Nanobody variants against an Empedobacter DUF7683 domain-containing protein

Target sequence: MQNLSRFIEEYDHSDDSLHNEFELEISTEQILTHLDNFILYDDDYPNEIYDSYRLTLQQIEKLKPFLKENTSLIAGFVKYSYFLTCYADSSK

Starting nanobody (VHH): QWQLVESGGGLVQAGGSLRLSCTASGFTEGIIRMGWYRQTAGNEREWVAFIYSGTTILYADSVKGRFTISRDNAKNTVYLQMNSLKPEDTAVYYCAAKVIDLGSPRGVKQYWGQGTPVTVSS

Computed backbone of the complex, before any changes:
């Protein structure tokens, strides 16, 4: 089983650059269970969620309980957009 | 201005090997995924292999164990090593790059290469 590290990534509208990342402690099953209106791309692997997905405010609120301890996020959609993404954590 | 430049296609006998290359240049935003699709006549493009910026690699079931995707970050180039080729692998192979594009509805945009034909004869 591949270990995946999952993040909410914050991108700046002014230049489309990555501004911040907020680590989640969440499984694929938890994502699929807790996020309303989450639609997998047809070119993503259906039970693994490898791609990056733009998040709504409602979806961020559902993910906040899974933020890693001592991590907080105050969403600012005027300046930023947010994505659920992952990195393969092949052991260090 | 952006470019995706593909090379390495051609004709090969079944059981043979080919290596495809795709070099990305001119993208101002970060590329979150590069990879390969293929298309046979009368069918939609299907994904083959992806490599994400965070090192995640995916393969379609039909190519697992035979194809290997890799990336040379210094050259902004991805490679698809295709071994044990079968006639069913005959297709036009397209390089694709997925990039953050906050002005788009999904927040991402996919760019396509021009395609490189691969023919595997029996």
């Amino acid at each position: 089983m591949q270990n995946l590290s999952r993040f909410i990534e914050e991108y700046d509208h002014s230049d489309d650059s990555l501004h911040n990342e907020f680590e989640l402690e969440i499984s694929t099953e938890q994502i699929l269970t807790h996020l309303d209106n989450f639609i997998l791309y047809d070119d993503d692997y259906p039970n693994e969620i490898y791609d990056s997905y733009r998040l709504t405010l409602q979806q961020i609120e559902k993910l906040k309980p899974f933020l890693k301890e001592n991590t907080s996020l105050i969403a600012g959609f005027v300046k930023y957009s947010y994505f659920l993404t992952c990195y393969a954590d092949s052991s260090k | 201005q952006w470019q995706l430049v593909e090379s390495g296609g051609g004709l090969v006998q079944a059981g043979g090997s080919l290596r495809l290359s795709c070099t990305a240049s001119g993208f101002t935003e970060g590329i979150i995924r590069m990879g390969w699709y293929r298309q046979t006549a009368g069918n939609e493009r299907e994904w083959v292999a992806f490599i994400y910026s965070g090192t995640t690699i995916l393969y379609a079931d039909s190519v697992k164990g035979r194809f290997t995707i890799s990336r040379d970050n210094a050259k902004n180039t991805v490679y698809l090593q295709m071994n044990s080729l079968k006639p069913e692998d005959t297709a036009v192979y397209y390089c694709a790059a997925k990039v953050i594009d906050l002005g788009s509805p999904r927040g991402v945009k996919q760019y396509w290469g021009q395609g490189t034909p691969v023919t595997v004869s029996s």

The site on the DUF7683 protein combined strand residues, including Y11, D16, S81, F83 and A88, with loops carrying Y41, D43, Y45, Y50, D51 and R54. The nanobody met it with its CDRs and part of its framework. Numbering runs sequentially along each chain, with no antibody scheme applied. Every structure and binding outcome here was computed, and none was measured.

Round 1. F50I and D101N were made together in the starting design, the first baseline. Binder F50 in CDR2 had rested against target D43, while D101 in CDR3 sat near the like charge of target D16. The predicted effect on binding was unfavorable. The variant gave no reliable pose, and neither substitution could be singled out as the cause.

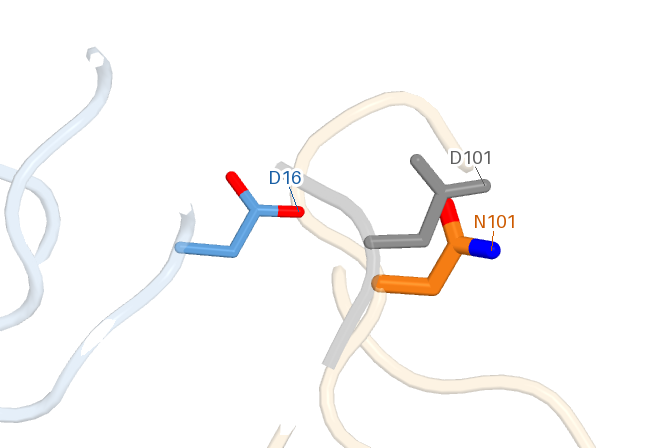
Binder D101N beside target D16, with the old side chain in gray, the new one in orange and the target in blue. Only one of the repeated predictions is pictured each time, with dashes for its possible hydrogen bonds; the text counts only contacts that most of the models share.

Round 2. G107W replaced a CDR3 glycine that had just grazed target R54 and F83. Predicted affinity moved downward. The tryptophan could not be placed with confidence, but the position may have offered too little room for it, or the loop may have needed the backbone freedom of glycine.

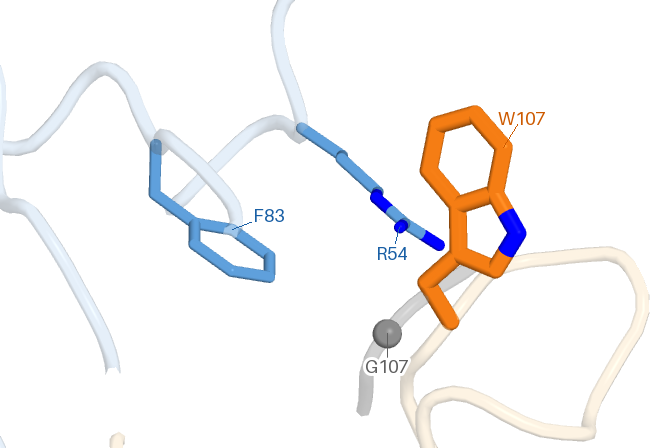
Binder G107W with target R54 and F83.

Round 3. L102E changed a CDR3 leucine that had nestled among target Y11, H13, D16, S81 and F83, its backbone hydrogen-bonded to D16 and R54. For predicted binding, the substitution was severely detrimental. No dependable pose emerged. A carboxylate would probably be costly to strip of water in this partly aromatic pocket, especially beside an aspartate.

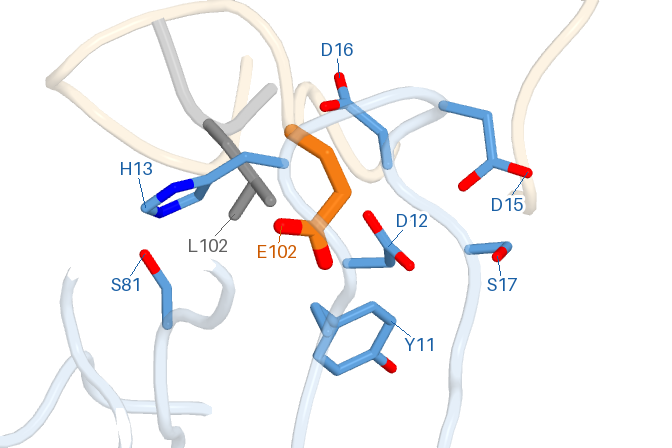
Binder L102E, laid onto the earlier design's pose, with target Y11, H13, D16 and S81.

Round 4. L102A shortened the same leucine, and R106Y replaced a CDR3 arginine that had leaned on target Y41. The binder bearing both was predicted to underperform the baseline. Its placement was uncertain. Alanine would plausibly leave the pocket underfilled, although the tyrosine may also have contributed.

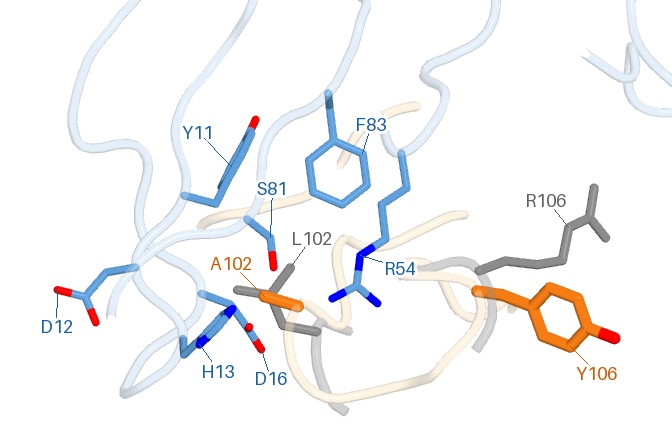
Binder L102A and R106Y with target Y11, H13, D16, R54 and F83.

Round 5. K98I replaced the CDR3 lysine that had formed a salt bridge with target D51. The computed verdict for binding was impairment. There was no trustworthy pose to inspect, but isoleucine cannot pair with a carboxylate, so loss of the salt bridge was the likely cost.

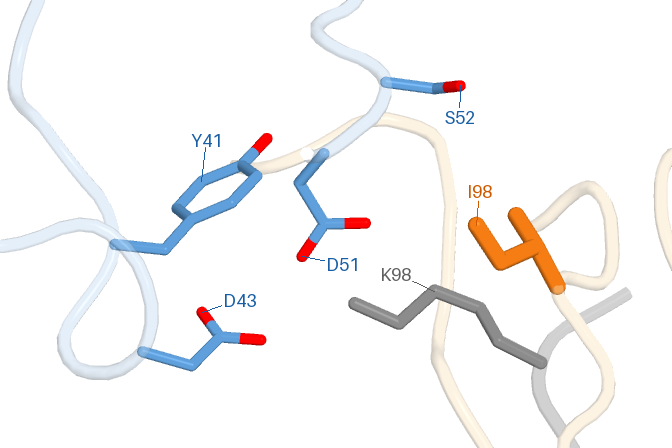
Binder K98I with target Y41, D43, D51 and S52.

Round 6. L102H put histidine in place of the leucine lying against target Y11, H13 and F83. Introduced into the baseline, it produced a loss in predicted binding. The new contacts could not be established. A flat, polar ring presumably suited the pocket less well than a branched hydrocarbon.

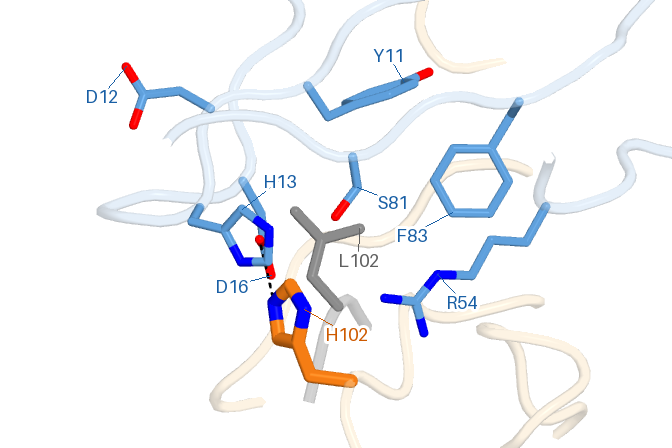
Binder L102H among target Y11, H13, D16, S81 and F83.

Round 7. E29S replaced a CDR1 glutamate that had sat close to target D16. The call on predicted binding was favorable, and this variant became the baseline. The serine lay against D16 and hydrogen-bonded to it. The gain probably came from exchanging repulsion between carboxylates for a small, neutral hydrogen-bond donor.

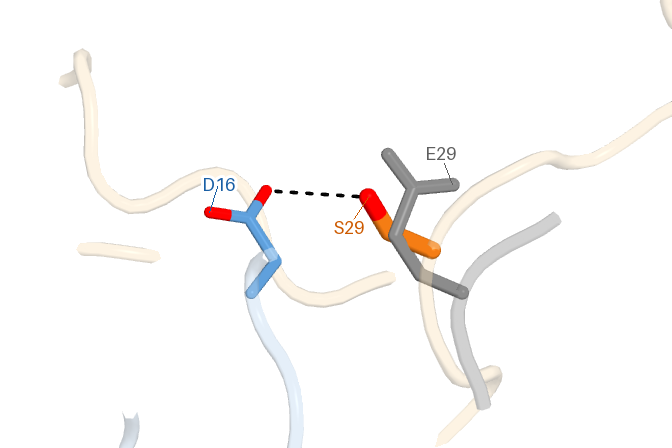
Binder E29S beside target D16.

Round 8. D101H removed the CDR3 aspartate that also lay near target D16. Predicted affinity hardly moved, and the baseline kept D101. The histidine only brushed D16, while the backbone of binder L102 gained a hydrogen bond to that residue. These contacts did not explain why removing a like charge made so little difference here.

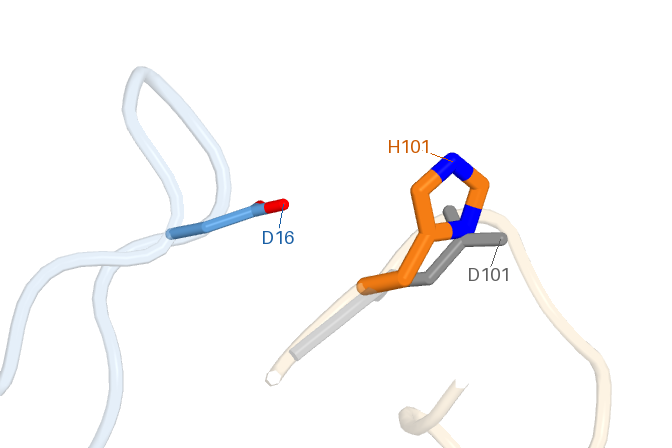
Binder D101H beside target D16.

Round 9. I57T altered a CDR2 residue that had made only glancing contact with target Q2. For modelled binding, it was detrimental. Threonine touched Q2 just as lightly, so the interface contacts offered no explanation. The isoleucine may have helped support the nanobody's own structure.

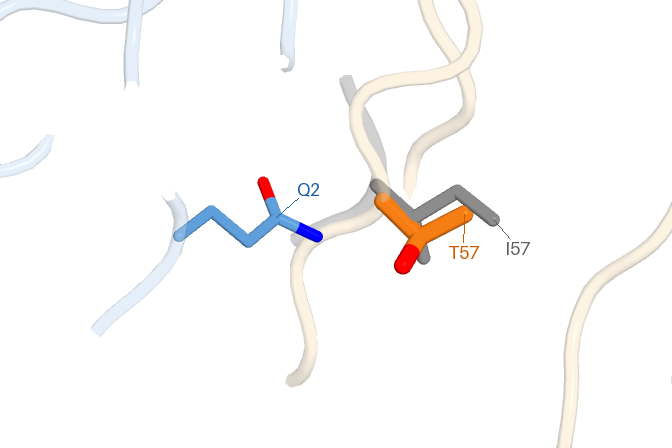
Binder I57T near target Q2.

Round 10. R106D reversed the charge of the CDR3 arginine resting on target Y41. The resulting binder outperformed the baseline in the predictions, and R106D was carried forward with E29S. The aspartate made only light contact with target Y41, R54 and F83. No salt bridge appeared, but a negative charge may have been more comfortable than a positive one in the neighborhood of R54.

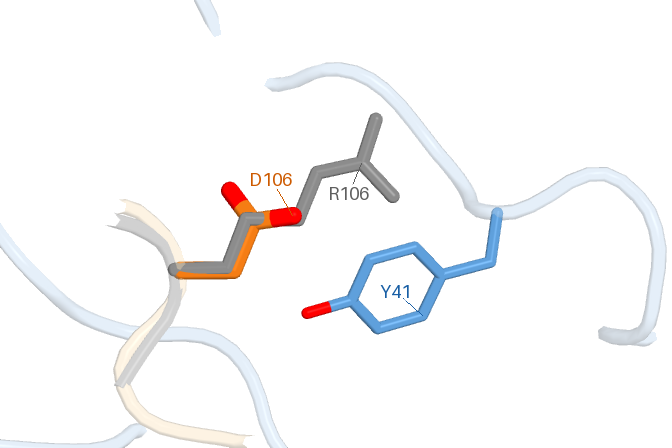
Binder R106D with target Y41.

Round 11. T56G removed a CDR2 side chain that had sat against target Y50. The verdict was impaired binding in the model. Glycine merely skimmed target Q2. Binder I32 and L58 gained contacts with target S52 and D44, respectively, but binder W47 and Y59 lost theirs with Y45, as did binder I100 with D16. The threonine probably helped seat the nanobody as well as covering Y50.

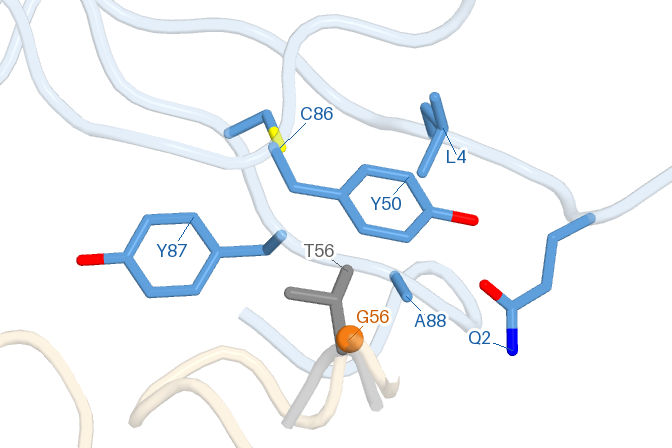
Binder T56G with target Q2, Y50, Y87 and A88.

Round 12. L102R replaced the leucine still lodged among target Y11, H13, D16, S81 and F83. Expected affinity moved sharply downward. No convincing pose was obtained. Since glutamate had also fared badly, the pocket seemed to disfavor charge of either sign, despite the nearby aspartate.

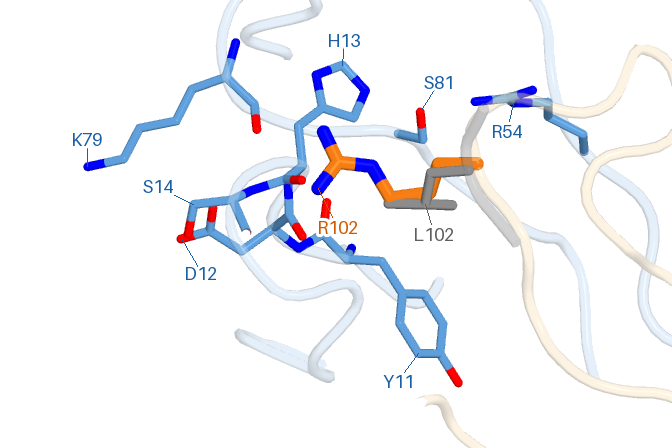
Binder L102R, laid onto the earlier design's pose, with target Y11, H13, R54 and S81.

Round 13. F50H and L102Y changed both the phenylalanine against target D43 and the leucine beside target Y11 and F83. The pair was strongly detrimental to predicted binding. The pose was unresolved. Tyrosine may have been too bulky for the pocket, and histidine may have covered D43 poorly, but their effects could not be separated.

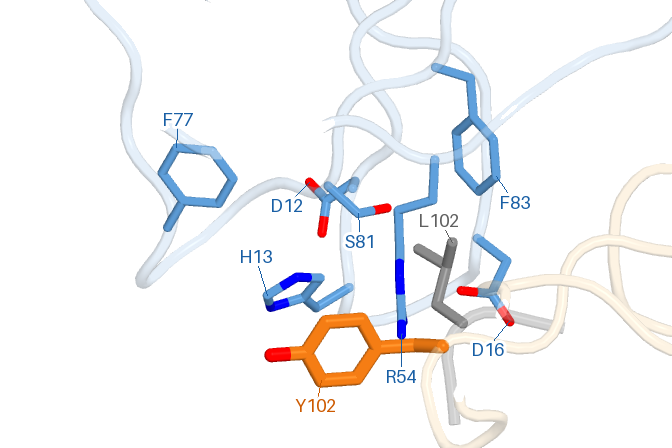
Binder L102Y with target H13, D16, R54, S81 and F83.

Round 14. R33A was combined with D106S. Binder R33 in CDR1 had formed salt bridges with target D43 and D51, whereas D106 lay at the fringe of target Y41, R54 and F83. This binder was predicted to fall far short of the baseline. It had no reliable pose. Losing the salt bridges was a plausible cause, though D106S also removed a charge, and neither was tested alone.

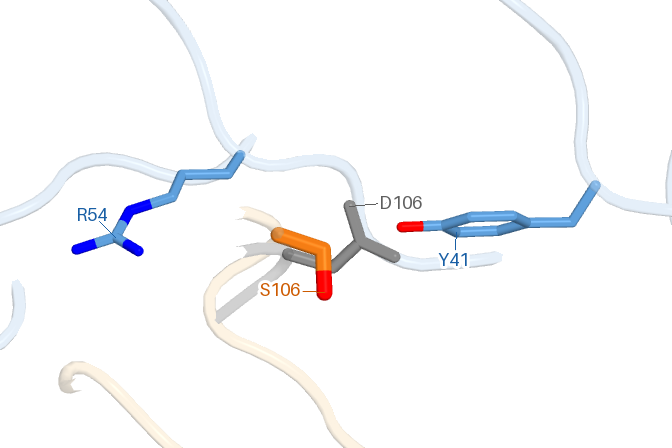
Binder D106S with target Y41 and R54.

Round 15. G30I and T55G came together. Binder G30 in CDR1 had made no consistent contact, and T55 in CDR2 had only grazed target Q2 and A88. The computed verdict was improved binding, and both entered the baseline. I30 settled against target Y11, S17 and L18, while G55 stayed marginal to Q2 and A88. Added nonpolar contact could account for the gain, but so could a more accommodating CDR2 backbone, so the credit belonged to the pair.

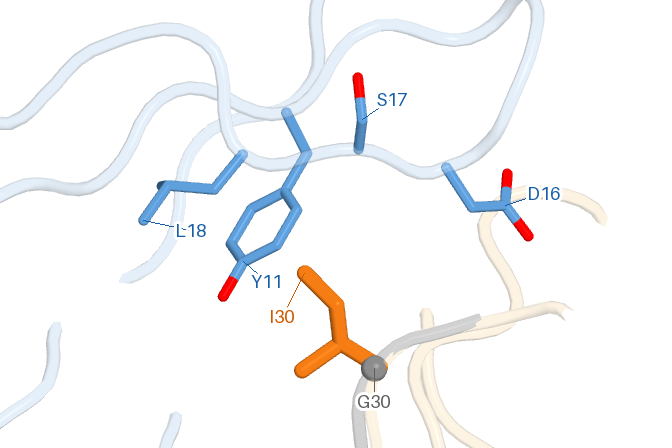
Binder G30I with target Y11, D16, S17 and L18.

Round 16. G107R replaced the CDR3 glycine at the edge of target R54 and F83. Introduced into the baseline, it produced a large loss in predicted binding. The arginine pressed against target R54, S81 and F83 and hydrogen-bonded to S81, but brought its positive charge close to R54. Binder I30 lost contact with target S17 and L18, and binder L58 with Y45. As with tryptophan, bulk was a likely problem, here compounded by repulsion.

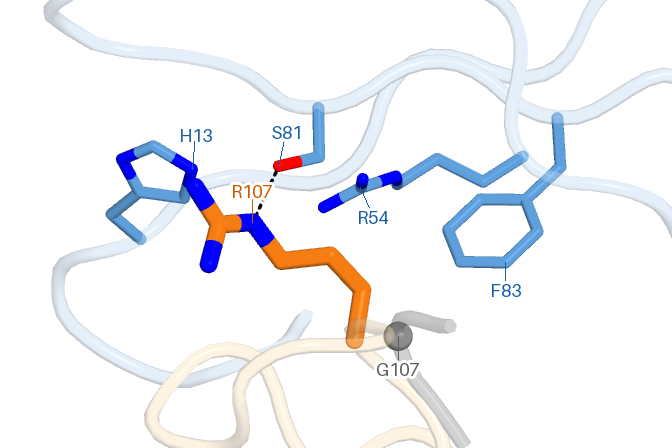
Binder G107R with target H13, R54, S81 and F83.

Round 17. G54D changed a CDR2 glycine that had shared a backbone-to-backbone hydrogen bond with target A88. The call on predicted binding was strongly unfavorable. The aspartate met target Y87 and S91 and hydrogen-bonded to the A88 backbone, and binder K98 gained packing against D51. However, binder Y52 lost its hydrogen bond to target D51, and binder I30 and L58 parted from L18 and Y45, respectively. Accommodating a side chain here probably shifted the loop and disturbed the wider fit.

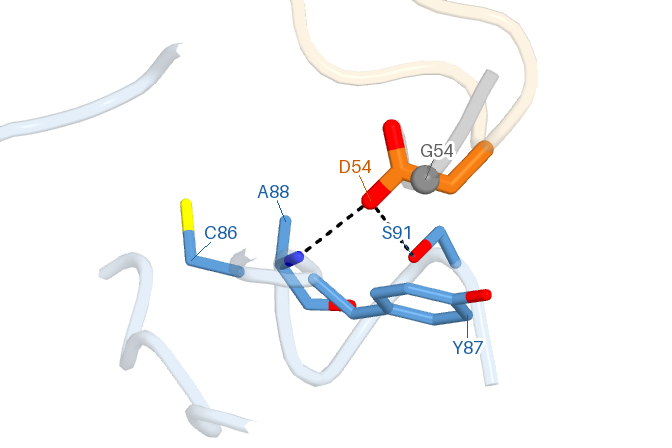
Binder G54D with target C86, Y87, A88 and S91.

The best design was the round 15 variant, carrying E29S, G30I, T55G and R106D. It had a confidently modelled interface and was predicted to bind far better than the start.

Final sequence: QWQLVESGGGLVQAGGSLRLSCTASGFTSIIIRMGWYRQTAGNEREWVAFIYSGGTILYADSVKGRFTISRDNAKNTVYLQMNSLKPEDTAVYYCAAKVIDLGSPDGVKQYWGQGTPVTVSS

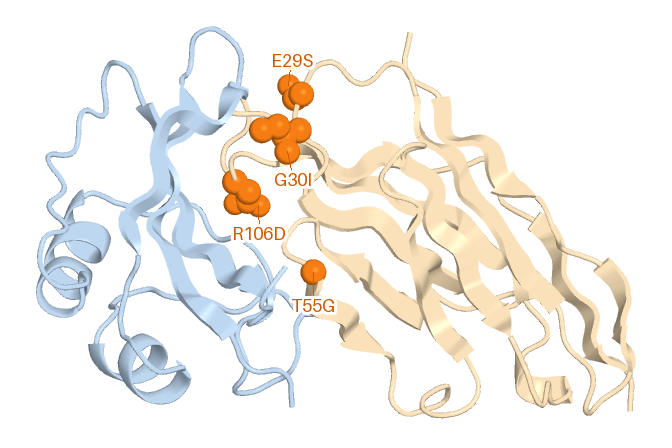
The whole final complex, with the target in pale blue, the binder in pale orange and the side chains that differ from the start as orange spheres.

Overall, the predictions favored a binder that matched the target's charges locally. Positive side chains at binder 33 and 98 served the acidic patch of target D43 and D51, a small neutral donor at 29 suited target D16, and aspartate was preferred to arginine at 106, near target R54. Aliphatic side chains covered the surface around target Y11 and F83: leucine at 102 above all, accompanied by I100 and by I30, which was tested only with G55. Binder Y37, W47, F50, Y52, T56 and L58 supplied packing and hydrogen bonds along target D43, Y45, Y50 and D51, while the CDR3 backbone held R54.

The predictions also favored keeping glycine at binder 54 and 107 and isoleucine at 57. They weighed against charged or polar replacements at 102, a nonpolar residue at 98, removal of the side chain at 56, and new side chains that made local contacts at the expense of the rest of the interface.